A minibinder against an Asticcacaulis antitoxin

The surface covered by the binder was a largely hydrophobic stretch of helices and loops, rich in phenylalanine and edged with charged side chains. It belonged to an antitoxin Xre/MbcA/ParS toxin-binding domain-containing protein from an unclassified Asticcacaulis, and the sequence may represent only one domain. All structures and binding effects described here were predicted by computation, and none was measured in an experiment.

Target sequence: MAHSAVLDQIKRASGGAAATPDFLHLVKIGFPVETLDSVAVEIAPAQSQFLDKIVPRASLARYKSRATNDGVRRLSQQTSERLFRVCSLWFMANDVFHNKDKAWRFLTTPNLMLAERKPWDVALDSEAGGRRVENILGRIQYGAAA

Starting binder, 72 residues: MSKKKRREKFLKAAFTLFRILKMVAKKKGLDTEEFEELFEEMYEKISEDTFDEIFAYLYELMDEVAKEPKKK

Predicted complex (target, then binder):
């Protein structure tokens, strides 16, 4: 099958465990710049300022105008990590609430358990902030099940 | 960190990354059914020995999505 042949090629090119990509390496390479547009359309199609929370406007222009070593326009590691956290929380909130409007409201509404800060702002500040928001979503999910 | 905890962390990260790349692929008009079938097959057979395969596949998918020809 084409799937199996492709995996064999990747394994050979990766050169074993030490050379095999892991999560950190995948995000470090950087998402294609198009990822920003795709995410913005999915999460906040009417919110032109959504991308400002993930990437400074000047950096966005630079990303869209320059290719990296492989000829692909890619985000920096820092921006890609922010994008990954935003998407992770978006998917989790939708999995919990089963409603995009409710997920959006949760992520953009100041939360008492986060010192009256918006969950997305807390998550954009740090990886630890993202884990705090994940914990809140987990409590909502399990509490609803109980 | 236990083996089980580490496995759960990797699976969550891999699934999140795949969903991101699928959004990009859909935006570019790529057929995502093939991507989903390949990922689901790998996810069902997941073990510590196959973590590298999943991340290697996601690396190739990211590269394919990024380098997709400008087809009009």
């Amino acid at each position: 099958m084409a799937h199996s042949a492709v995996l064999d090629q990747i394994k050979r090119a990766s050169g074993g465990a030490a050379a095999t990509p892991d999560f950190l390496h995948l995000v470090k390479i950087g998402f294609p710049v198009e990822t920003l547009d795709s995410v913005a359309v999915e999460i906040a199609p009417a919110q032109s300022q959504f991308l400002d929370k993930i990437v400074p406007r000047a950096s966005l222009a630079r990303y869209k105008s320059r290719a990296t070593n492989d000829g692909v326009r890619r985000l920096s590691q820092q921006t890609s990590e922010r994008l990954f956290r935003v998407c992770s929380l978006w998917f989790m909130a939708n999995d919990v609430f089963h409603n995009k409007d409710k997920a959006w409201r949760f992520l953009t509404t100041p939360n008492l358990m986060l010192a009256e800060r918006k969950p997305w702002d807390v998550a954009l500040d740090s990886e630890a902030g993202g884990r705090r928001v994940e914990n809140i979503l987990g409590r909502i999910q399990y509490g609803a099940a109980a | 960190m236990s083996k089980k905890k580490r496995r759960e962390k990797f699976l969550k990260a891999a699934f999140t990354l795949f969903r991101i790349l699928k959004m990009v692929a859909k935006k570019k008009g790529l057929d995502t059914e093939e991507f989903e079938e390949l990922f689901e097959e790998m996810y069902e057979k997941i073990s510590e020995d196959t973590f590298d395969e999943i991340f290697a596949y996601l690396y190739e998918l990211m590269d394919e999505v990024a380098k997709e020809p400008k087809k009009k």

At the start, the binder's first helix lay across target Phe23, Phe31, Phe84 and Phe91, while its third reached target Leu26, Pro32 and Arg74. Each candidate was made from the best design so far, the incumbent, and compared with it. Every change below is in the binder.

The variant with Ala13 to Leu and Tyr59 to Phe was predicted to gain affinity, and it became the incumbent. In a shifted pose, Leu13 on the first helix exchanged target Phe23 for Pro21, Leu24 and Phe84. Phe59 on the third left target Leu26 and lay against Val6, Ile29, Gly30 and Phe31. Both changes added hydrophobic character, which plausibly suited this surface, but neither was tested alone.

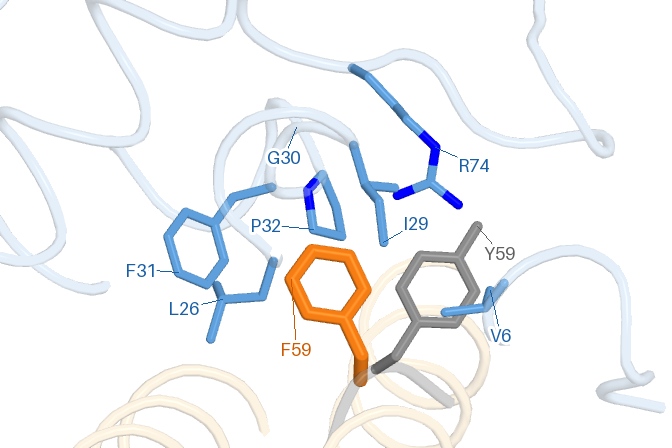
Tyr59 to Phe near target Ile29, Gly30 and Phe31, with the old binder laid onto the new pose, the old side chain gray, the new one orange and target residues blue. Here and below, any dashes link polar atoms that lie close in one sampled model; the text follows the consensus of the predictions, so the two can differ.

As a result of Arg19 to Lys and Leu38 to His, predicted affinity was lost. On the first helix, Lys19 still touched target Phe91 but lacked the arginine's salt bridge to Asp95. Position 38, on the second helix, had no steady target contact before or after. The pose shifted, and the cost could not be assigned to either change.

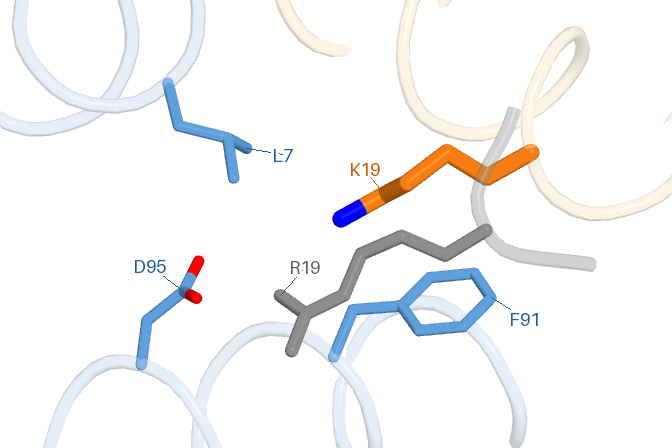
Arg19 to Lys beside target Phe91 and Asp95.

Carrying Leu13 to Arg, Arg19 to Lys and Lys27 to Asn, the binder was improved in modelled binding, and all three were kept. The pose shifted, and Arg13 packed against target Phe23 and Phe84, as arginine's long stem and flat tip can against aromatic rings. Asn27, further along the first helix, gave up target Val41 but added a hydrogen bond to Ser38. Lys19 again lacked the bridge to target Asp95, so a gain was possible without it.

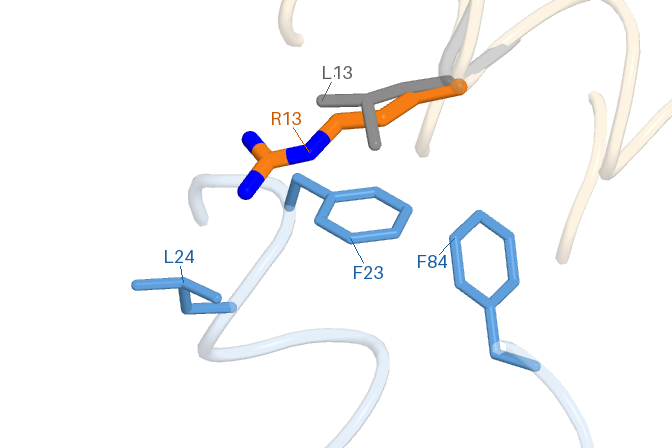
Leu13 to Arg near target Phe23, Leu24 and Phe84, with the old binder laid onto the new pose.

With Leu17 to His and Phe59 to Gly, binding dropped sharply in the model. His17 kept target Phe31 and Phe84 and traded Phe23 for Leu26, placing a polar ring among hydrophobic groups. Phe59 had covered target Phe23, Leu26, Val27 and Phe31, whereas glycine only grazed Leu26. The pose moved, and the vacated space probably accounted for part of the loss.

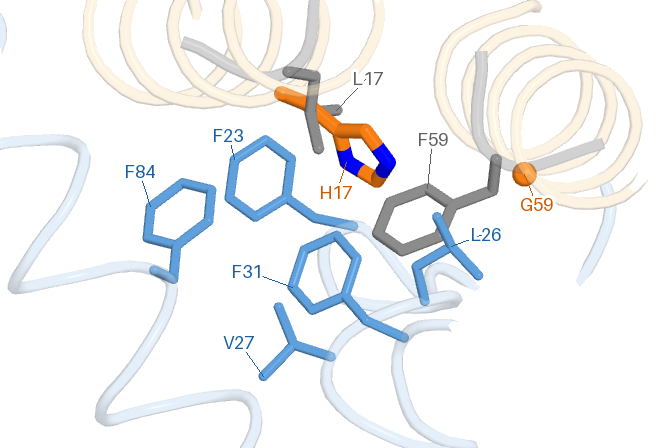
Leu17 to His and Phe59 to Gly among target Phe23, Leu26, Val27, Phe31 and Phe84.

After Asn27 to Ser, Glu37 to Lys and Ala56 to Gly, the candidate showed a predicted loss in affinity. Ser27 preserved the hydrogen bond to target Ser38, Lys37 on the second helix settled against target His3, and position 56 remained marginal. These contacts explained little, although glycine may have loosened the third helix, where Phe59 lost target Phe23.

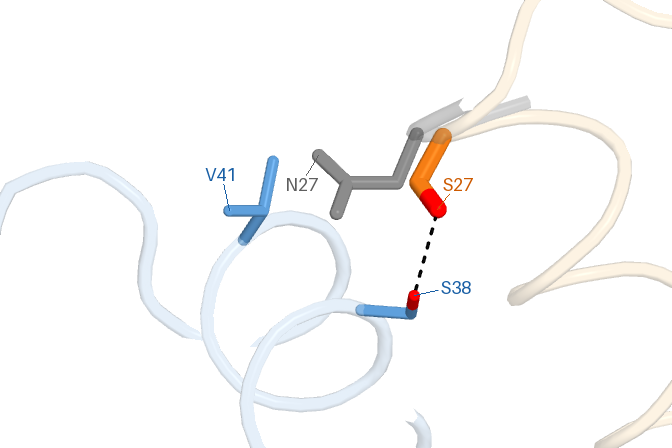
Asn27 to Ser beside target Ser38 and Val41.

The variant with Leu38 to Ile, Leu61 to Ile and Asp63 to Pro was expected to lose much affinity. Position 38 moved from target His3 and Val6 to Leu7, and position 61 lost its faint touch on Val6. Pro63 gave up both target Val72 and the salt bridge to Arg74. Proline also disrupts helices, making it the likeliest cause of the shifted pose.

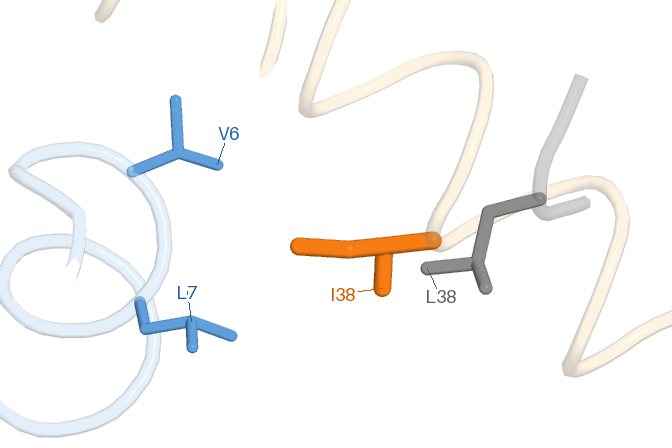
Leu38 to Ile near target Val6 and Leu7, with the old binder laid onto the new pose.

As a result of Arg13 to Val and Met62 to Ala, computed affinity fell steeply. Val13 still reached target Phe23 and Phe84. On the third helix, however, Met62 had rested on target Phe31 and Pro32, and alanine scarcely reached Pro32. The pose shifted, and the missing hydrophobic bulk was a plausible cause.

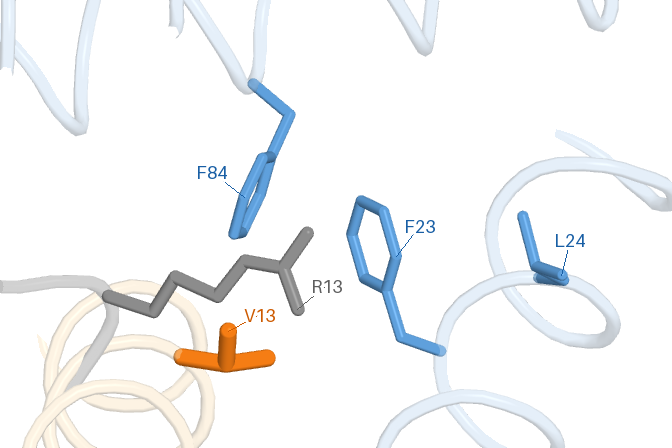
Arg13 to Val near target Phe23, Leu24 and Phe84.

Carrying Arg13 to Lys and Tyr57 to Met, the binder was about unchanged in predicted binding, and the incumbent stayed. Lys13 retained target Phe23 and Phe84, while position 57 on the third helix exchanged target Val6 and Gln9 for Ile10. Both replacements offered long nonpolar stretches, which apparently sufficed.

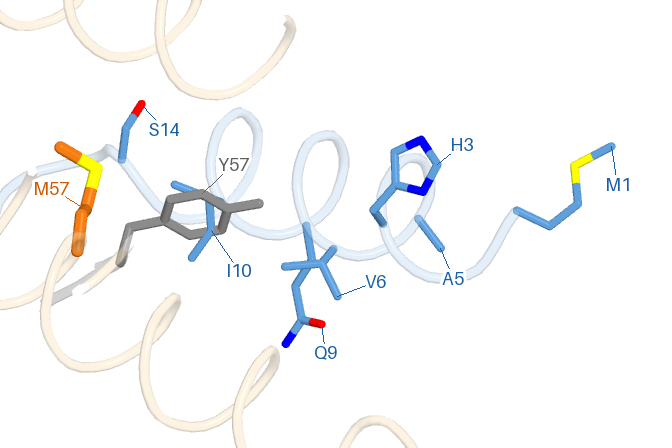
Tyr57 to Met near target Val6, Gln9 and Ile10.

With Phe35 to Tyr and Phe59 to Tyr, modelled binding dropped. Position 35 made no steady target contact either way. Tyr59 formed hydrogen bonds to target Arg74 and the backbone of Gly30, but left Phe23 and Val27. The hydroxyl seemed to draw the ring toward polar partners at the expense of packing, a reading consistent with the earlier gain when Phe59 came in.

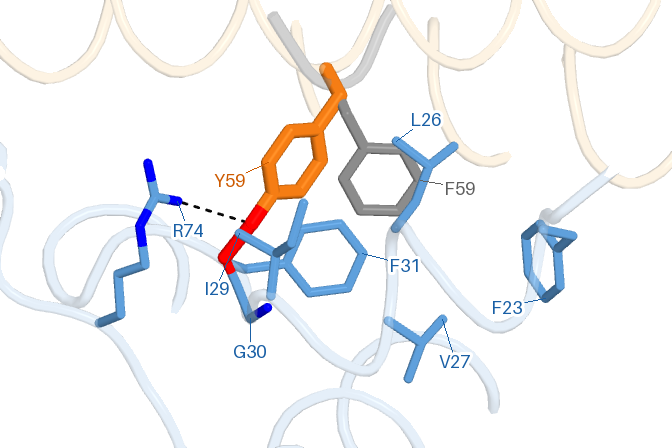
Phe59 to Tyr among target Phe23, Val27, Gly30, Phe31 and Arg74.

After Ile20 to Met, Met23 to Leu and Lys45 to Gln, the candidate showed a predicted gain in affinity and became the incumbent. In the middle of the first helix, Ile20 had packed only on target Cys87, whereas the longer, flexible methionine also reached Phe31, Leu83, Phe84 and Phe91. Leu23 kept target Val39, Glu42 and Phe91, and Gln45 left target Leu7 to brush Lys11. Lys19 also formed a salt bridge with target Asp95. Better filling of the pocket was the most attractive explanation, though Met20 was not tested alone.

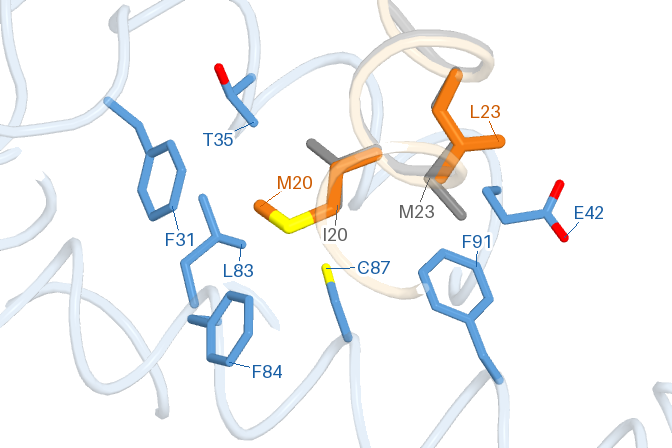
Ile20 to Met and Met23 to Leu near target Phe31, Glu42, Leu83, Phe84, Cys87 and Phe91.

The variant with Met62 to Glu, Asp63 to Ile and Pro69 to Lys was predicted to lose a great deal of affinity. In the shifted pose, Glu62 no longer held target Phe31 and Pro32, and Ile63 lost target Val72 and the bridge to Arg74. Loop position 69 stayed free of steady contact. The chemistry looked reversed, with a charge offered to a hydrophobic patch and a hydrocarbon to an arginine.

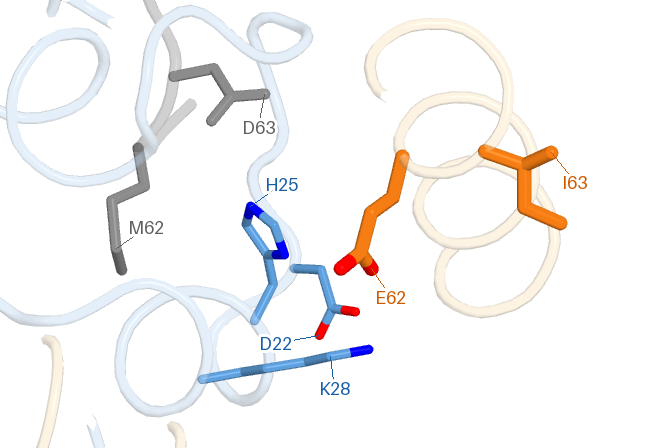
Met62 to Glu and Asp63 to Ile with target Asp22, His25 and Lys28, the old binder laid onto the new pose.

As a result of Lys19 to Met, Lys28 to Ala and Glu64 to Trp, predicted affinity declined. Met19 kept target Phe91 but could not pair with Asp95. Ala28 lost a light touch on target Glu34, and position 64 had no steady contact in either form. Removing positive charges near target acids may have contributed.

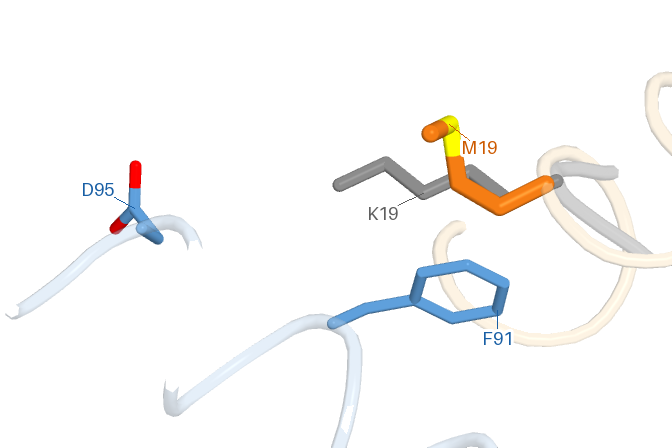
Lys19 to Met beside target Phe91 and Asp95.

Carrying Val24 to Ile, Leu58 to Gly and Met62 to Glu, the binder was badly impaired in computed binding. It took a different pose, in which Ile24 on the first helix still met target Thr35 but Glu62 lost Phe31 and Pro32. Leu58 had made no steady target contact, so any harm from glycine probably came through the binder's own fold.

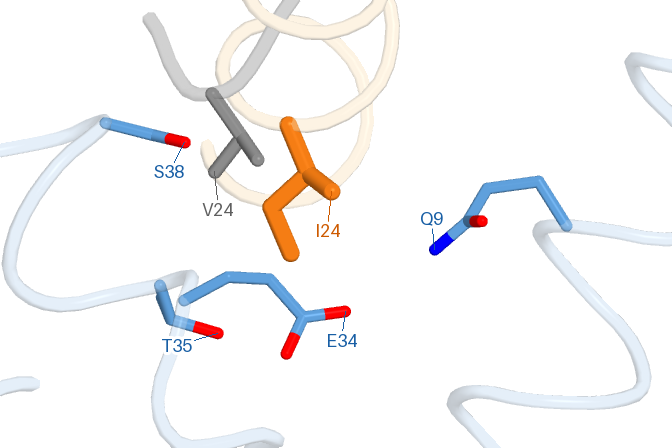
Val24 to Ile near target Glu34, Thr35 and Ser38.

With only Val24 to Ile and Met62 to Glu, binding again dropped sharply in the model. Ile24 kept target Thr35, Glu62 found no steady partner, and as the pose shifted Leu17 left target Phe84. The glycine at 58 had therefore not been necessary for a large loss.

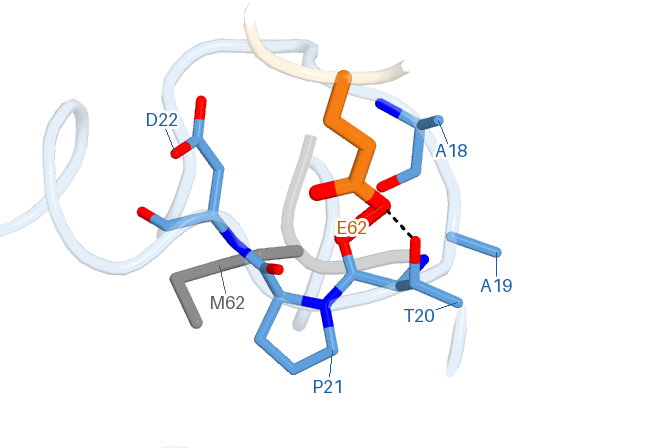
Met62 to Glu near target Thr20, Pro21 and Asp22, with the old binder laid onto the new pose.

After Arg13 to Lys, Gln45 to Lys and Asp52 to Leu, the candidate showed a loss in predicted affinity. Lys13 held target Phe23 but not Phe84, and Lys45 made no steady contact. On the third helix, position 52 left target Thr20 and Asp22 for Leu7. Since Lys13 had been tolerated before, leucine may have pulled the binder away from that polar loop, and in the shifted pose Leu17 lost target Phe23 and Phe84.

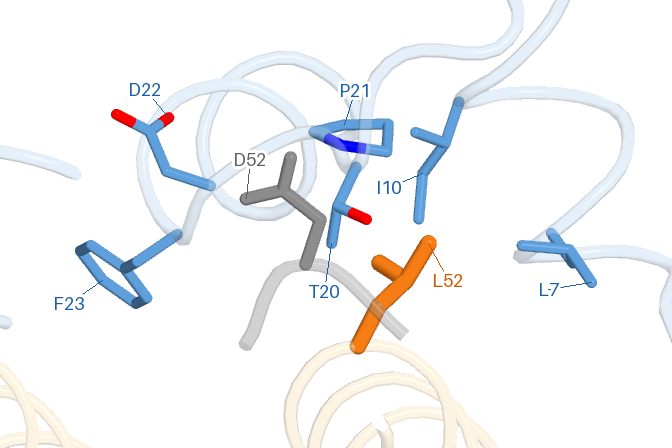
Asp52 to Leu near target Leu7, Thr20 and Asp22.

The variant with Leu38 to His and Met62 to Glu was expected to lose affinity. His38 gave up target Leu7. This time the shifted pose let Glu62 keep target Pro32 and form a salt bridge with Arg74, though Phe31 was lost. That bridge may explain why the decline was milder than in the earlier Glu62 candidates.

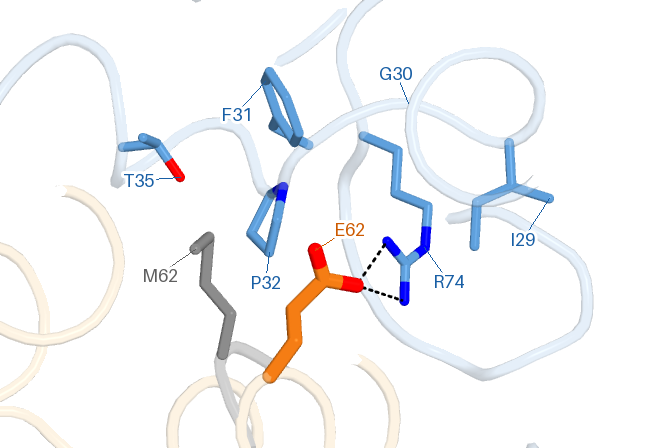
Met62 to Glu near target Phe31, Pro32 and Arg74.

As a result of Met62 to Glu and Lys67 to Leu, modelled affinity fell heavily. Glu62 lost target Phe31 and Pro32, Leu67 lost the lysine's contact with target Val72, and the pose shifted. Met62 was never changed alone, but losses alongside such varied companions strongly suggested that it mattered.

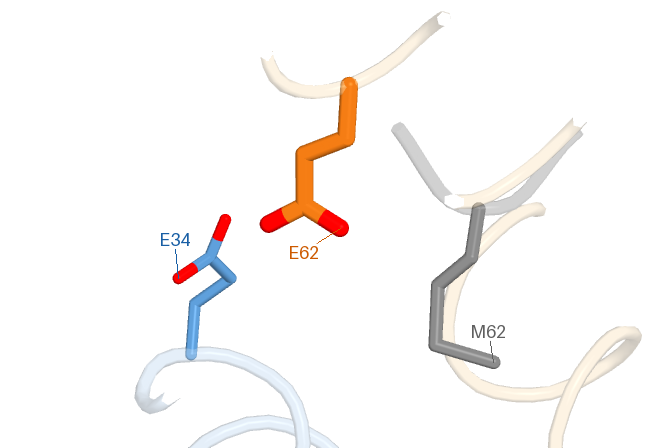
Met62 to Glu with target Glu34, the old binder laid onto the new pose.

Carrying Asn27 to Pro and Ala66 to Gly, the binder was severely impaired in predicted binding. Pro27 lost the packing and hydrogen bond with target Ser38, and Gly66 only skimmed target Pro32 and Glu34, where alanine had rested. Both replacements tend to destabilize helices, which may explain the shifted pose.

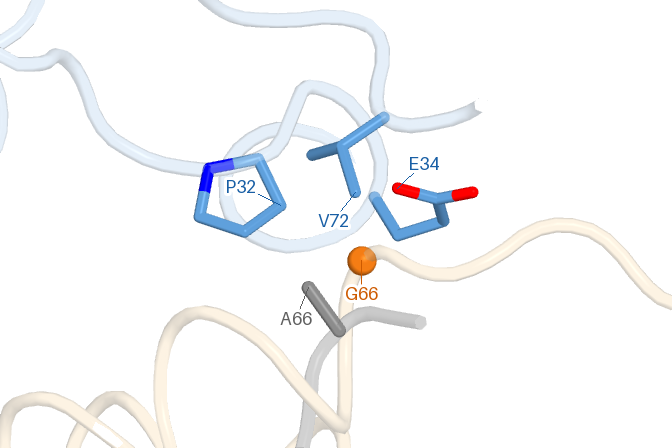
Ala66 to Gly near target Pro32, Glu34 and Val72.

With Leu23 to Met and Asp52 to His, binding held about steady in the model, and the incumbent stayed. Met23 met the same target Val39, Glu42 and Phe91, while His52 kept target Asp22 but not Thr20. Lys19 lost its bridge to target Asp95 as Lys26 gained one to Glu42. Position 23 thus appeared to accept either side chain, making it a less likely source of the earlier gain.

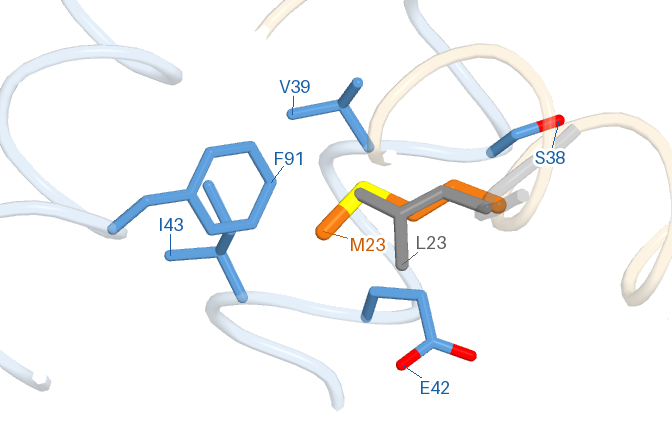
Leu23 to Met near target Val39, Glu42 and Phe91.

The best design overall came from the tenth candidate. It differed from the start by Ala13 to Arg, Arg19 to Lys, Ile20 to Met, Met23 to Leu, Lys27 to Asn, Lys45 to Gln and Tyr59 to Phe. It was predicted to bind far better than the start, with a confidently modelled interface.

Final binder: MSKKKRREKFLKRAFTLFKMLKLVAKNKGLDTEEFEELFEEMYEQISEDTFDEIFAYLFELMDEVAKEPKKK

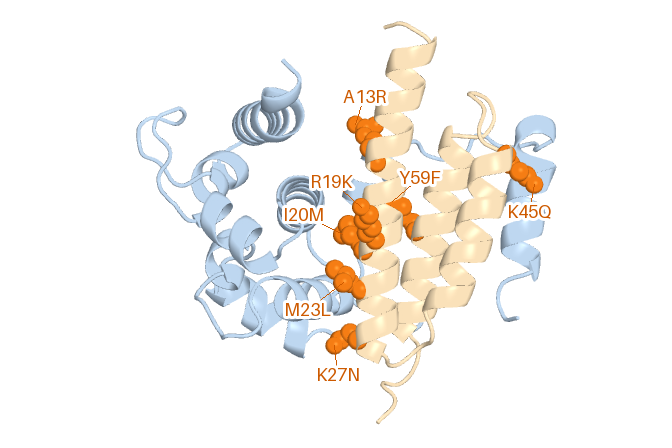
The whole final complex, with the target pale blue, the binder pale orange and the side chains that differ from the start as orange spheres.

Although changes always came in groups, the predictions favored thorough hydrophobic packing on the target's phenylalanines. On the binder's first helix, that meant Met20 in the pocket around target Cys87, supported by Thr16 and Leu17, with leucine or methionine at 23 against target Phe91. A long side chain such as arginine suited position 13 beside target Phe23 and Phe84. On the third helix, they favored Phe59 over tyrosine or glycine, and Met62 against target Phe31 and Pro32.

Around this core, the predictions favored polar binder residues: Asn27 for target Ser38, Asp63 for target Arg74, aspartate or histidine at 52, and a positive charge at 19, although its bridge to target Asp95 came and went. They disfavored shrinking or charging position 62, adding polarity at 17 or 59, and placing proline or glycine within the helices. New hydrogen bonds and salt bridges did not appear to repay the loss of hydrophobic packing.